A methionine on a short helical stretch, with an aspartate beside it and arginines a little further along, is the landmark of this site on the acyl carrier protein of Xanthocytophaga. The binder is an antibody Fv. Every structure and outcome here is a computed prediction, with no laboratory measurement behind it.

Target sequence: MSQILQQLREILKEHFLIQSSVVQPSKTFESDLGMSSLEFTELVVYLEDTYNIQLSDMDLSRVRNVRDLIWCVEQTVK

Starting design: VH: QVQLQQSGAEVMKPGASVKISCKGTGYIFTFYTMEWVKQRPGHGLERIGEIGPREVDTNYNEKFRGKATFTADKSSKTAYMQLSSLTSEDSAVYYCARYTPLRFIFDYWGQGTSVTVSS VL: DVLMTQTPLSLPVSLGDQASISCRSSQSLLDDNGNNYLEWYLQKPGQSPKLLIYKVSNRFSGVPDRFSGSGSGTDFTLKISRVEAEDLGVYYCFQNGFNTPTFGGGTKLEIK

This is the structural model for those sequences.
Amino acid sequence: MSQILQQLREILKEHFLIQSSVVQPSKTFESDLGMSSLEFTELVVYLEDTYNIQLSDMDLSRVRNVRDLIWCVEQTVK
Amino acid sequence: QVQLQQSGAEVMKPGASVKISCKGTGYIFTFYTMEWVKQRPGHGLERIGEIGPREVDTNYNEKFRGKATFTADKSSKTAYMQLSSLTSEDSAVYYCARYTPLRFIFDYWGQGTSVTVSS
Amino acid sequence: DVLMTQTPLSLPVSLGDQASISCRSSQSLLDDNGNNYLEWYLQKPGQSPKLLIYKVSNRFSGVPDRFSGSGSGTDFTLKISRVEAEDLGVYYCFQNGFNTPTFGGGTKLEIK
């Protein structure tokens, strides 16, 4: 979690102007971080490029919060 | 403008297979999963399952496993559902709907495809 | 799977009446973030379903304010403050908070 969380915070800060301190595992992308569906999809692309992976569309369809997305990345990079 | 255009009505014999298409335009096709929904006359809406258009990964309602098969073609922006071994229970209107990430809603629906299975 | 039970199955009304439709889930829809992913769809005669309400109480774009949703956990309600002819059709609740999303059985809103 910690390495991926740090990477996620960097992407969110640099490309989405979201401060790292508000990015916590329990925070939801829509309600807490204020991200649109389009912005979330762009975030996924950044993560896929960073880790050279492709995340499962079915897993992504269930993502609510930061923890869920980190889990998706962890399962895929294994 | 987002639009989901489904293929036309089908009249089929028992035991046959049918393939229904749903073309998505006006949005980035690979950014959204496609859901399939069944509606029999006198019955409500019943979710069949969904397909992720990038890797053709799927999630079926267990009731429809073996009955429905989803595919997608990214280049034509078209999702497909094949129904096999048709019976009268498969006579219904079938909808595709676009699933919006994070909001967990079906914001756009196709016009529906009627399938009639008769002897 | 989460069973969604709607009542009534049929709701006859006069135009201008208030209408109230109930939806109950077999399990709580309240997630760890405090959200209930409960939606309402309207299917007018001869049309595909259209989204009315998401996350219990949020009206989708273009939905009139005479539609309101409420509830939490297992019990949810859709209210229409003054029924108009364009509101007639079948209303479905839908839960999308579990791996297998499910529809309610539907409530037909019709003229007395």

Numbering runs sequentially along each chain, not by an antibody scheme. At the start, CDR-H2 meets target Asp57 and Met58, CDR-H3 reaches target Glu30, Phe40 and Ser61, and the light chain contacts target Glu30, Arg62 and Arg64. Each step is made on, and compared with, the best design so far, called the reference.

## Step 1: Smaller side chains and an acid

Heavy-chain Y99S with light-chain N33D and N96S comes out far behind in the prediction. In the reference, heavy-chain Tyr99 hydrogen-bonds to the backbone of target Ser61, light-chain Asn33 rests against target Thr28, and light-chain Asn96 hydrogen-bonds to target Arg62. Serine may lack the reach, but the variant cannot be placed reliably, so its contacts are unknown.

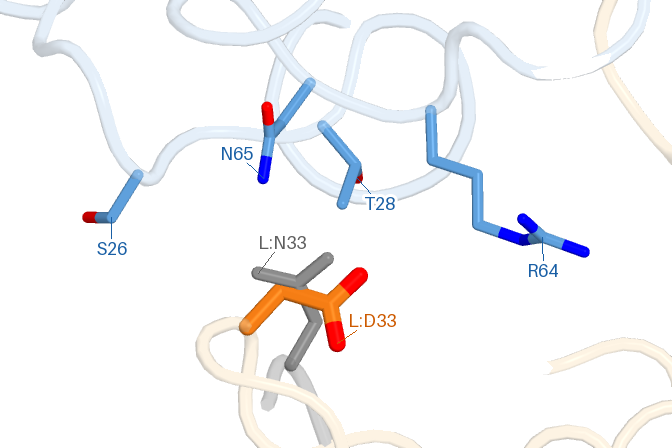
Light-chain N33D near target Thr28, Arg64 and Asn65, with the old side chain gray, the new one orange and target residues blue. The close-ups each come from a single predicted structure, whose polar contacts are dashed; the text counts only contacts that most of the models share.

## Step 2: Heavy-chain 52 and 99

Heavy-chain G52Y and Y99T are predicted to be strongly deleterious. Heavy-chain Gly52 lies just beside target Asp57 and Met58, where a ring may not fit, and threonine probably cannot reach target Ser61 as tyrosine does. No dependable complex emerges to test either idea.

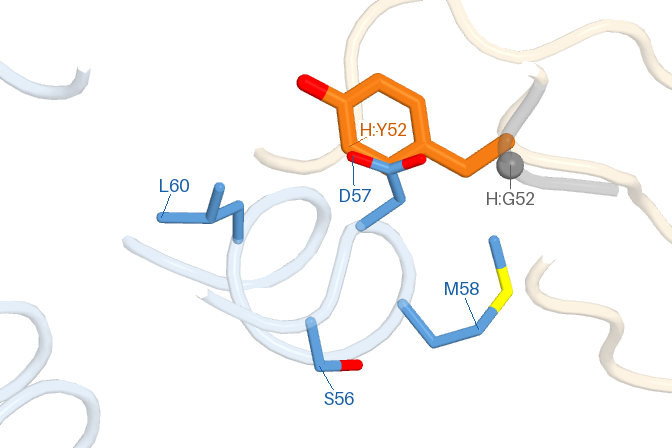
Heavy-chain G52Y, overlaid on the reference pose, beside target Asp57 and Met58.

## Step 3: Removing two acids

With heavy-chain E50V and light-chain D31Q, the design falls far behind in the prediction. Heavy-chain Glu50 lies against target Met58, while light-chain Asp31 only grazes target Arg64. The variant's placement is uncertain, and these modest contacts do not explain so large a loss.

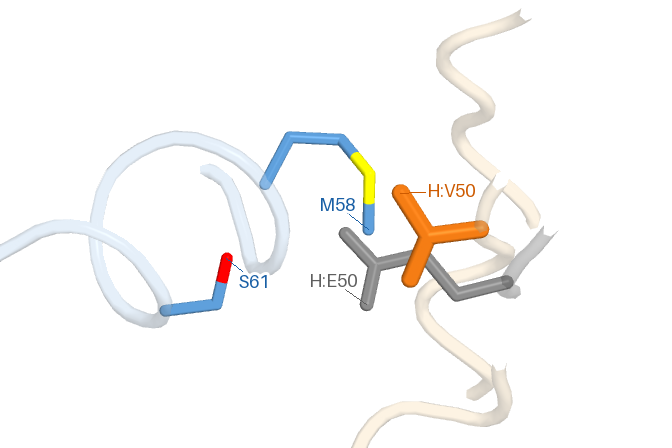
Heavy-chain E50V with target Met58 and Ser61.

## Step 4: Heavy-chain 31 and 55

Heavy-chain F31W and E55Y are predicted to be strongly beneficial. Tryptophan keeps phenylalanine's contacts with target Leu38 and Thr41 and extends to Glu42. Tyrosine gives up glutamate's hydrogen bond to target Gln54, forms one to target Glu48, and lies against both.

The larger rings plausibly cover more surface, and a hydroxyl donor should suit an acidic neighbor better than another acid does. Although heavy-chain Arg54 loses some contact with target Asp57, the pair becomes part of the reference.

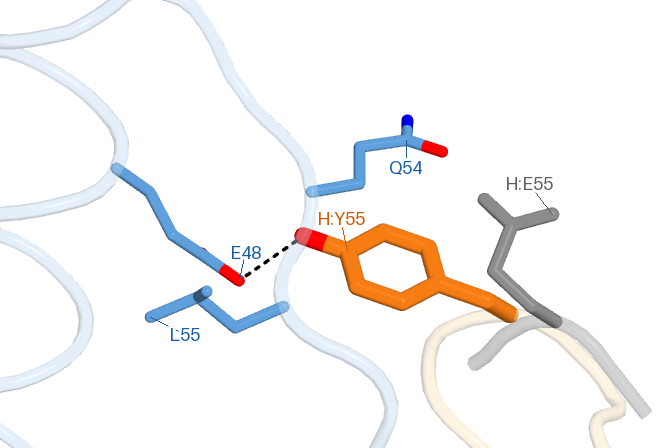
Heavy-chain E55Y with target Glu48, Gln54 and Leu55.

## Step 5: Heavy-chain 57 and 104

Heavy-chain D57K plus F104L comes out far behind in the prediction. Heavy-chain Asp57 sits close to the like-charged target Asp57, but it also hydrogen-bonds to target Ser56 and the backbone of target Asp57 and Met58. Lysine's side chain cannot accept such bonds, and leucine lacks the flat face that heavy-chain Phe104 offers target Arg62 and Arg64. Either loss could matter, as no trustworthy pose is found.

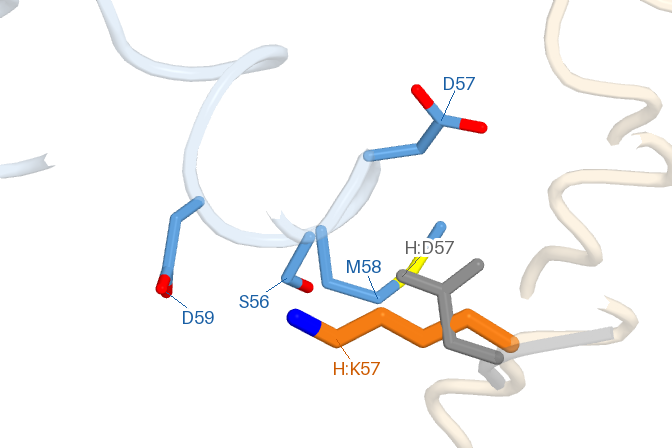
Heavy-chain D57K, overlaid on the reference pose, near target Ser56, Asp57 and Met58.

## Step 6: An acid and a base

Together, heavy-chain Y55E and light-chain N99R are predicted to be highly deleterious. Glutamate recovers its hydrogen bond to target Gln54 but loses tyrosine's contacts with target Glu48. The arginine, like the asparagine before it, hardly meets target Arg62. This supports a role for the tyrosine in step 4, though the added positive charge may also cost something.

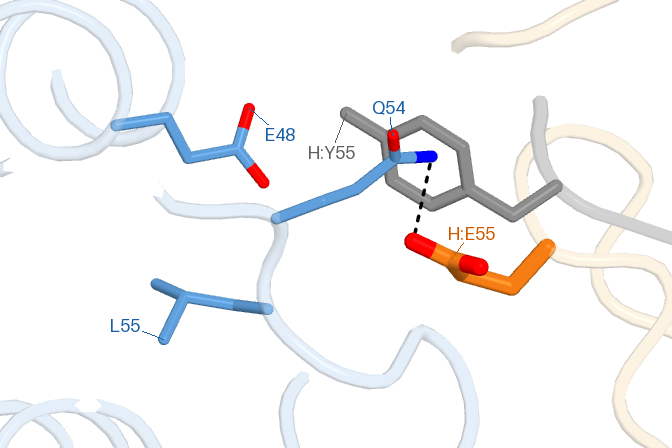
Heavy-chain Y55E with target Glu48, Gln54 and Leu55.

## Step 7: Heavy-chain 52 and 103

Heavy-chain G52N and R103E leave the design far behind in the prediction. Heavy-chain Arg103 forms a salt bridge with target Glu30, which a glutamate would be expected to repel. Asparagine may also crowd target Asp57 and Met58, as suggested for tyrosine in step 2. The new complex is too uncertain to confirm this.

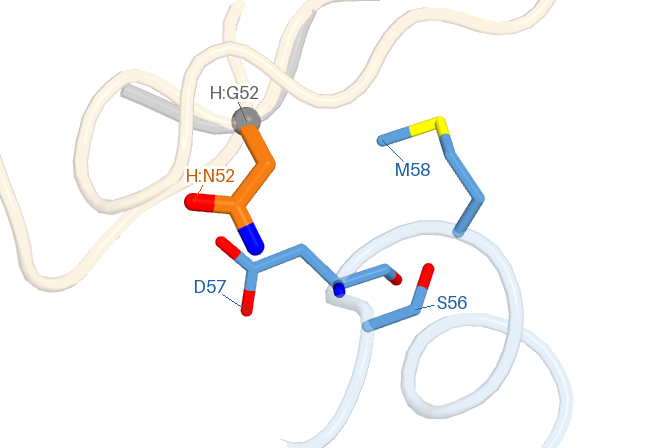
Heavy-chain G52N, overlaid on the reference pose, beside target Ser56, Asp57 and Met58.

## Step 8: Proline and phenylalanine

Heavy-chain R103P with light-chain Y37F is predicted to be deleterious. Proline gives up the salt bridge to target Glu30, while phenylalanine keeps tyrosine's contact with target Arg64. CDR-H3 gains packing nearby but loses its backbone hydrogen bond to target Ser37, and light-chain Asp31 loses a salt bridge to target Arg64. The added packing apparently does not repay these polar losses.

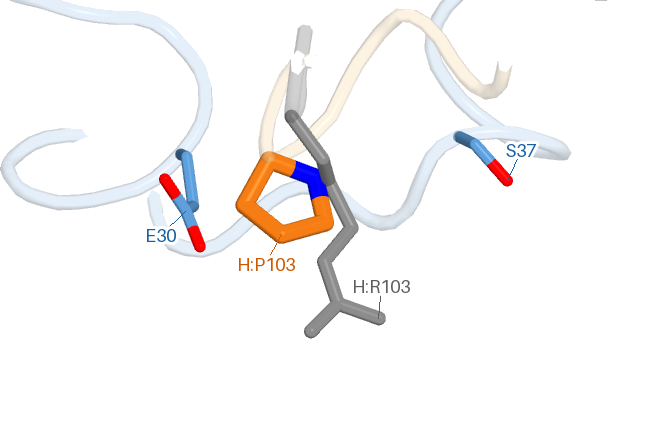
Heavy-chain R103P with target Glu30 and Ser37.

## Step 9: Replacing two prolines

Heavy-chain P53L and P101N come out ahead in the prediction. Leucine, like proline, only brushes target Asp57. Asparagine exchanges a backbone hydrogen bond to target Ser37 for contact with target Phe40. Meanwhile, heavy-chain Arg54 regains its backbone bond and packing with target Asp57, and heavy-chain Arg103 settles against target Glu30. Removing rigid prolines may let the loops seat more closely. Both replacements are carried forward.

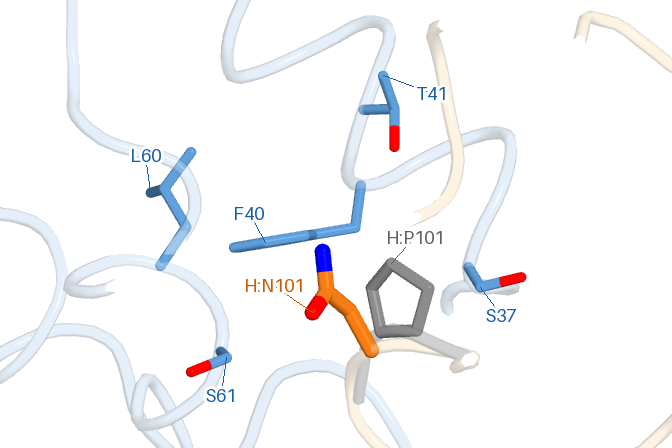
Heavy-chain P101N with target Ser37, Phe40 and Thr41.

## Step 10: Three aromatic positions

The combination of heavy-chain Y55D, Y99F and F104D is predicted to be severely deleterious. It puts an acid near target Glu48, deletes the hydroxyl suited to bonding with target Ser61, and removes the ring lying along target Arg62, Val63 and Arg64. With no reliable pose, the causes cannot be separated.

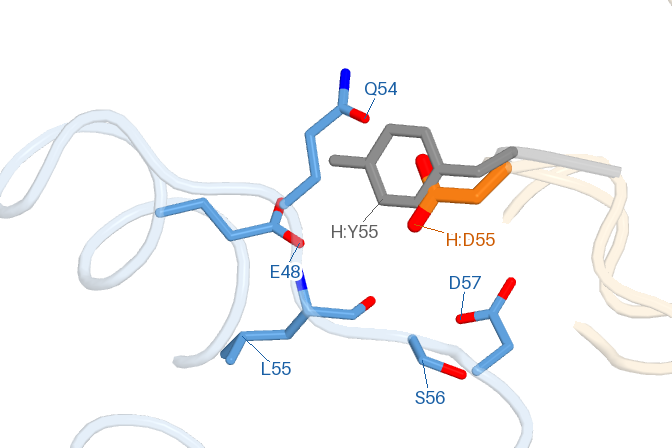
Heavy-chain Y55D, overlaid on the reference pose, near target Glu48, Gln54 and Leu55.

## Step 11: Heavy-chain 57 and 101

Heavy-chain D57G and N101L put the design far behind in the prediction. Leucine keeps the contact with target Phe40, reaches Leu60 and restores the backbone bond to Ser37. Glycine, however, loses aspartate's hydrogen bonds to target Ser56, Asp57 and Met58, and heavy-chain Arg54 and Asn59 lose contacts too. The loosening of CDR-H2 probably outweighs the gains in CDR-H3.

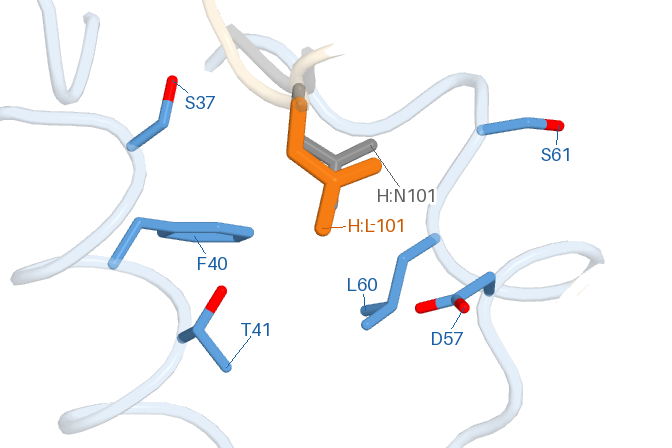
Heavy-chain N101L with target Ser37, Phe40 and Leu60.

## Step 12: A serine and two charges

Heavy-chain T33S and F104D with light-chain Y54R are predicted to be strongly deleterious. Serine, like threonine, makes little contact. The aspartate forms a salt bridge with target Arg64, and the arginine forms one with target Glu30, which tyrosine only skimmed. Yet the phenylalanine's packing is gone, and heavy-chain Tyr99 lets go of target Ser61. Salt bridges must compete with water, and here they seem a poor exchange for aromatic contact.

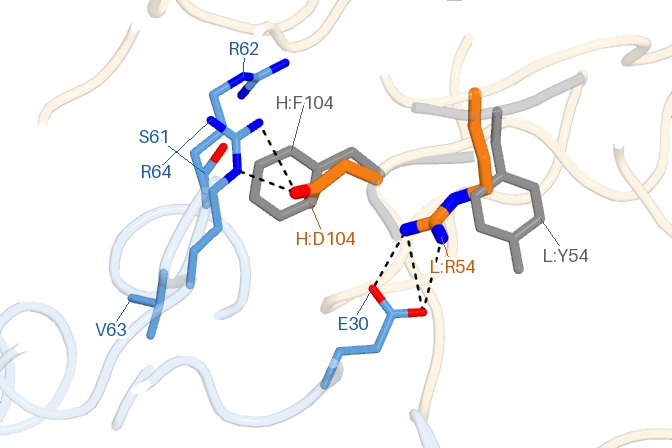
Heavy-chain F104D and light-chain Y54R with target Glu30, Arg62 and Arg64.

## Step 13: The first loop of each chain

Heavy-chain Y32V paired with light-chain D31A comes out far behind in the prediction. In the reference, heavy-chain Tyr32 leans on target Leu38, and light-chain Asp31 forms a salt bridge with target Arg64. Valine is shorter and alanine uncharged, so both contacts are probably lost, although the variant has no well-defined placement.

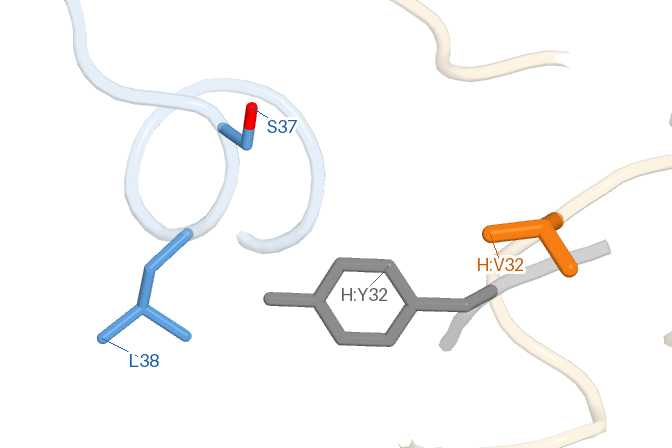
Heavy-chain Y32V with target Ser37 and Leu38.

## Step 14: CDR-H1 and CDR-L3

Heavy-chain T33I with light-chain F98N and N99L is predicted to be beneficial. Isoleucine presses against target Asp57 and Met58, and leucine against target Arg62, where their polar predecessors scarcely reached. Light-chain position 98 keeps its backbone hydrogen bond to target Arg62. Filling small gaps with nonpolar side chains is a plausible reason, though no replacement is tested alone. All three enter the reference.

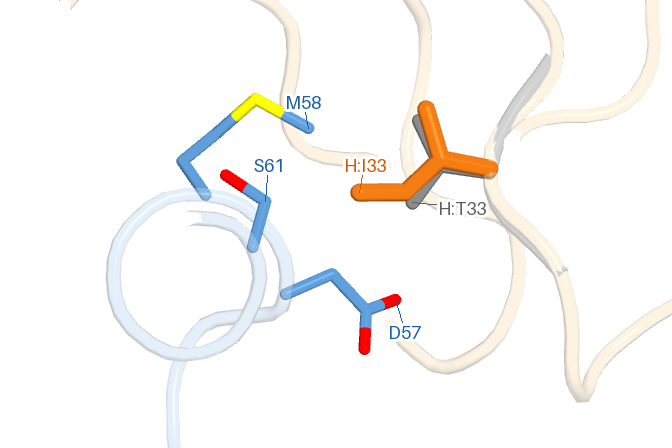
Heavy-chain T33I with target Asp57, Met58 and Ser61.

## Step 15: Heavy-chain 51 and 57

With heavy-chain I51Q and D57H, the design comes out behind in the prediction. Heavy-chain position 51 stays marginal to target Met58. Histidine touches target Ser56 and Met58 but makes none of aspartate's hydrogen bonds, a likely source of the loss. Heavy-chain Leu53 also loses a backbone bond to target Asp57, and light-chain Lys55 its salt bridge to target Glu30.

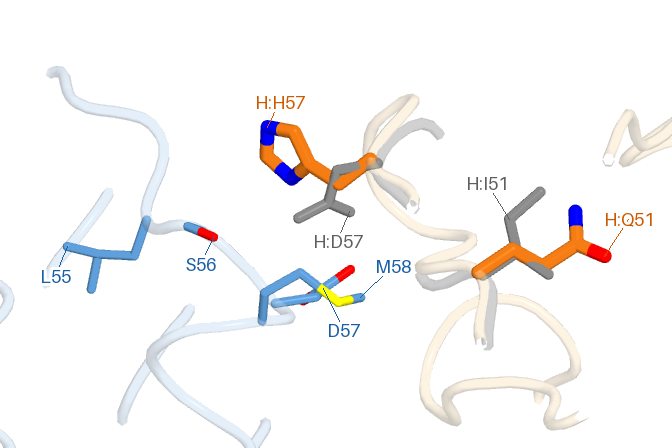
Heavy-chain D57H and I51Q with target Ser56, Asp57 and Met58.

## Step 16: Light-chain 55 and 96

Light-chain K55R and N96W are predicted to be roughly neutral, and the reference stands. Arginine reproduces lysine's salt bridge to target Glu30 and hydrogen bond to target Ser31. Tryptophan gives up asparagine's hydrogen bonds to target Arg62 and makes only faint contact, suggesting that those bonds are dispensable here.

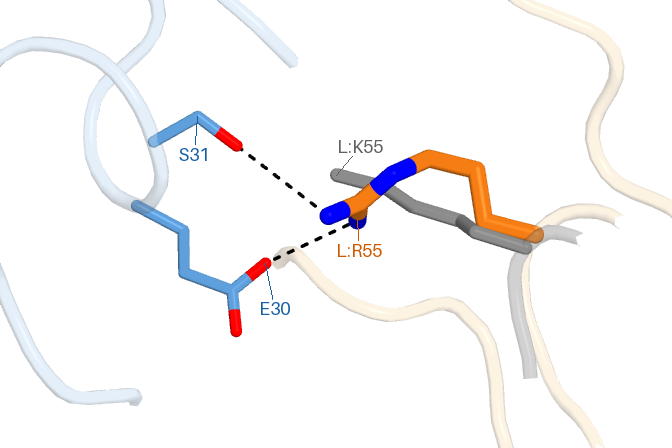
Light-chain K55R with target Glu30 and Ser31.

## What this target wants

The best design is that of step 14, far ahead of the start in the prediction. It carries heavy-chain F31W, T33I, P53L, E55Y and P101N, and light-chain F98N and N99L.

Final design: VH: QVQLQQSGAEVMKPGASVKISCKGTGYIFTWYIMEWVKQRPGHGLERIGEIGLRYVDTNYNEKFRGKATFTADKSSKTAYMQLSSLTSEDSAVYYCARYTNLRFIFDYWGQGTSVTVSS VL: DVLMTQTPLSLPVSLGDQASISCRSSQSLLDDNGNNYLEWYLQKPGQSPKLLIYKVSNRFSGVPDRFSGSGSGTDFTLKISRVEAEDLGVYYCFQNGNLTPTFGGGTKLEIK

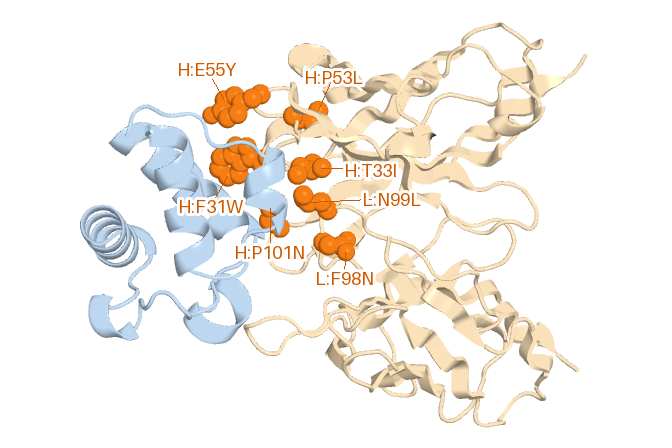
The whole final complex, with the target pale blue, the binder pale orange and side chains that differ from the start as orange spheres.

Because replacements always come in groups, preferences at single positions are inferences. In the heavy chain, the predictions favor aromatic side chains: Trp31 over target Leu38 to Glu42, Tyr55 bonding to target Glu48, Tyr99 reaching the backbone of target Ser61, and Phe104 along target Arg62 to Arg64. Around target Met58 they favor heavy-chain Asp57 as a hydrogen-bond acceptor, together with a tiny Gly52 and a nonpolar Ile33. Light-chain Leu99 adds similar nonpolar contact with target Arg62.

The favored designs also retain their charge pairs: heavy-chain Arg54 with target Glu48 and Asp57, heavy-chain Arg103 and a basic light-chain residue 55 with target Glu30, and light-chain Asp31 with target Arg64. The predictions argue against acids facing target Glu30 or Glu48, bulk at heavy-chain position 52, and giving up hydrogen bonds or aromatic packing for a better apparent match of charges.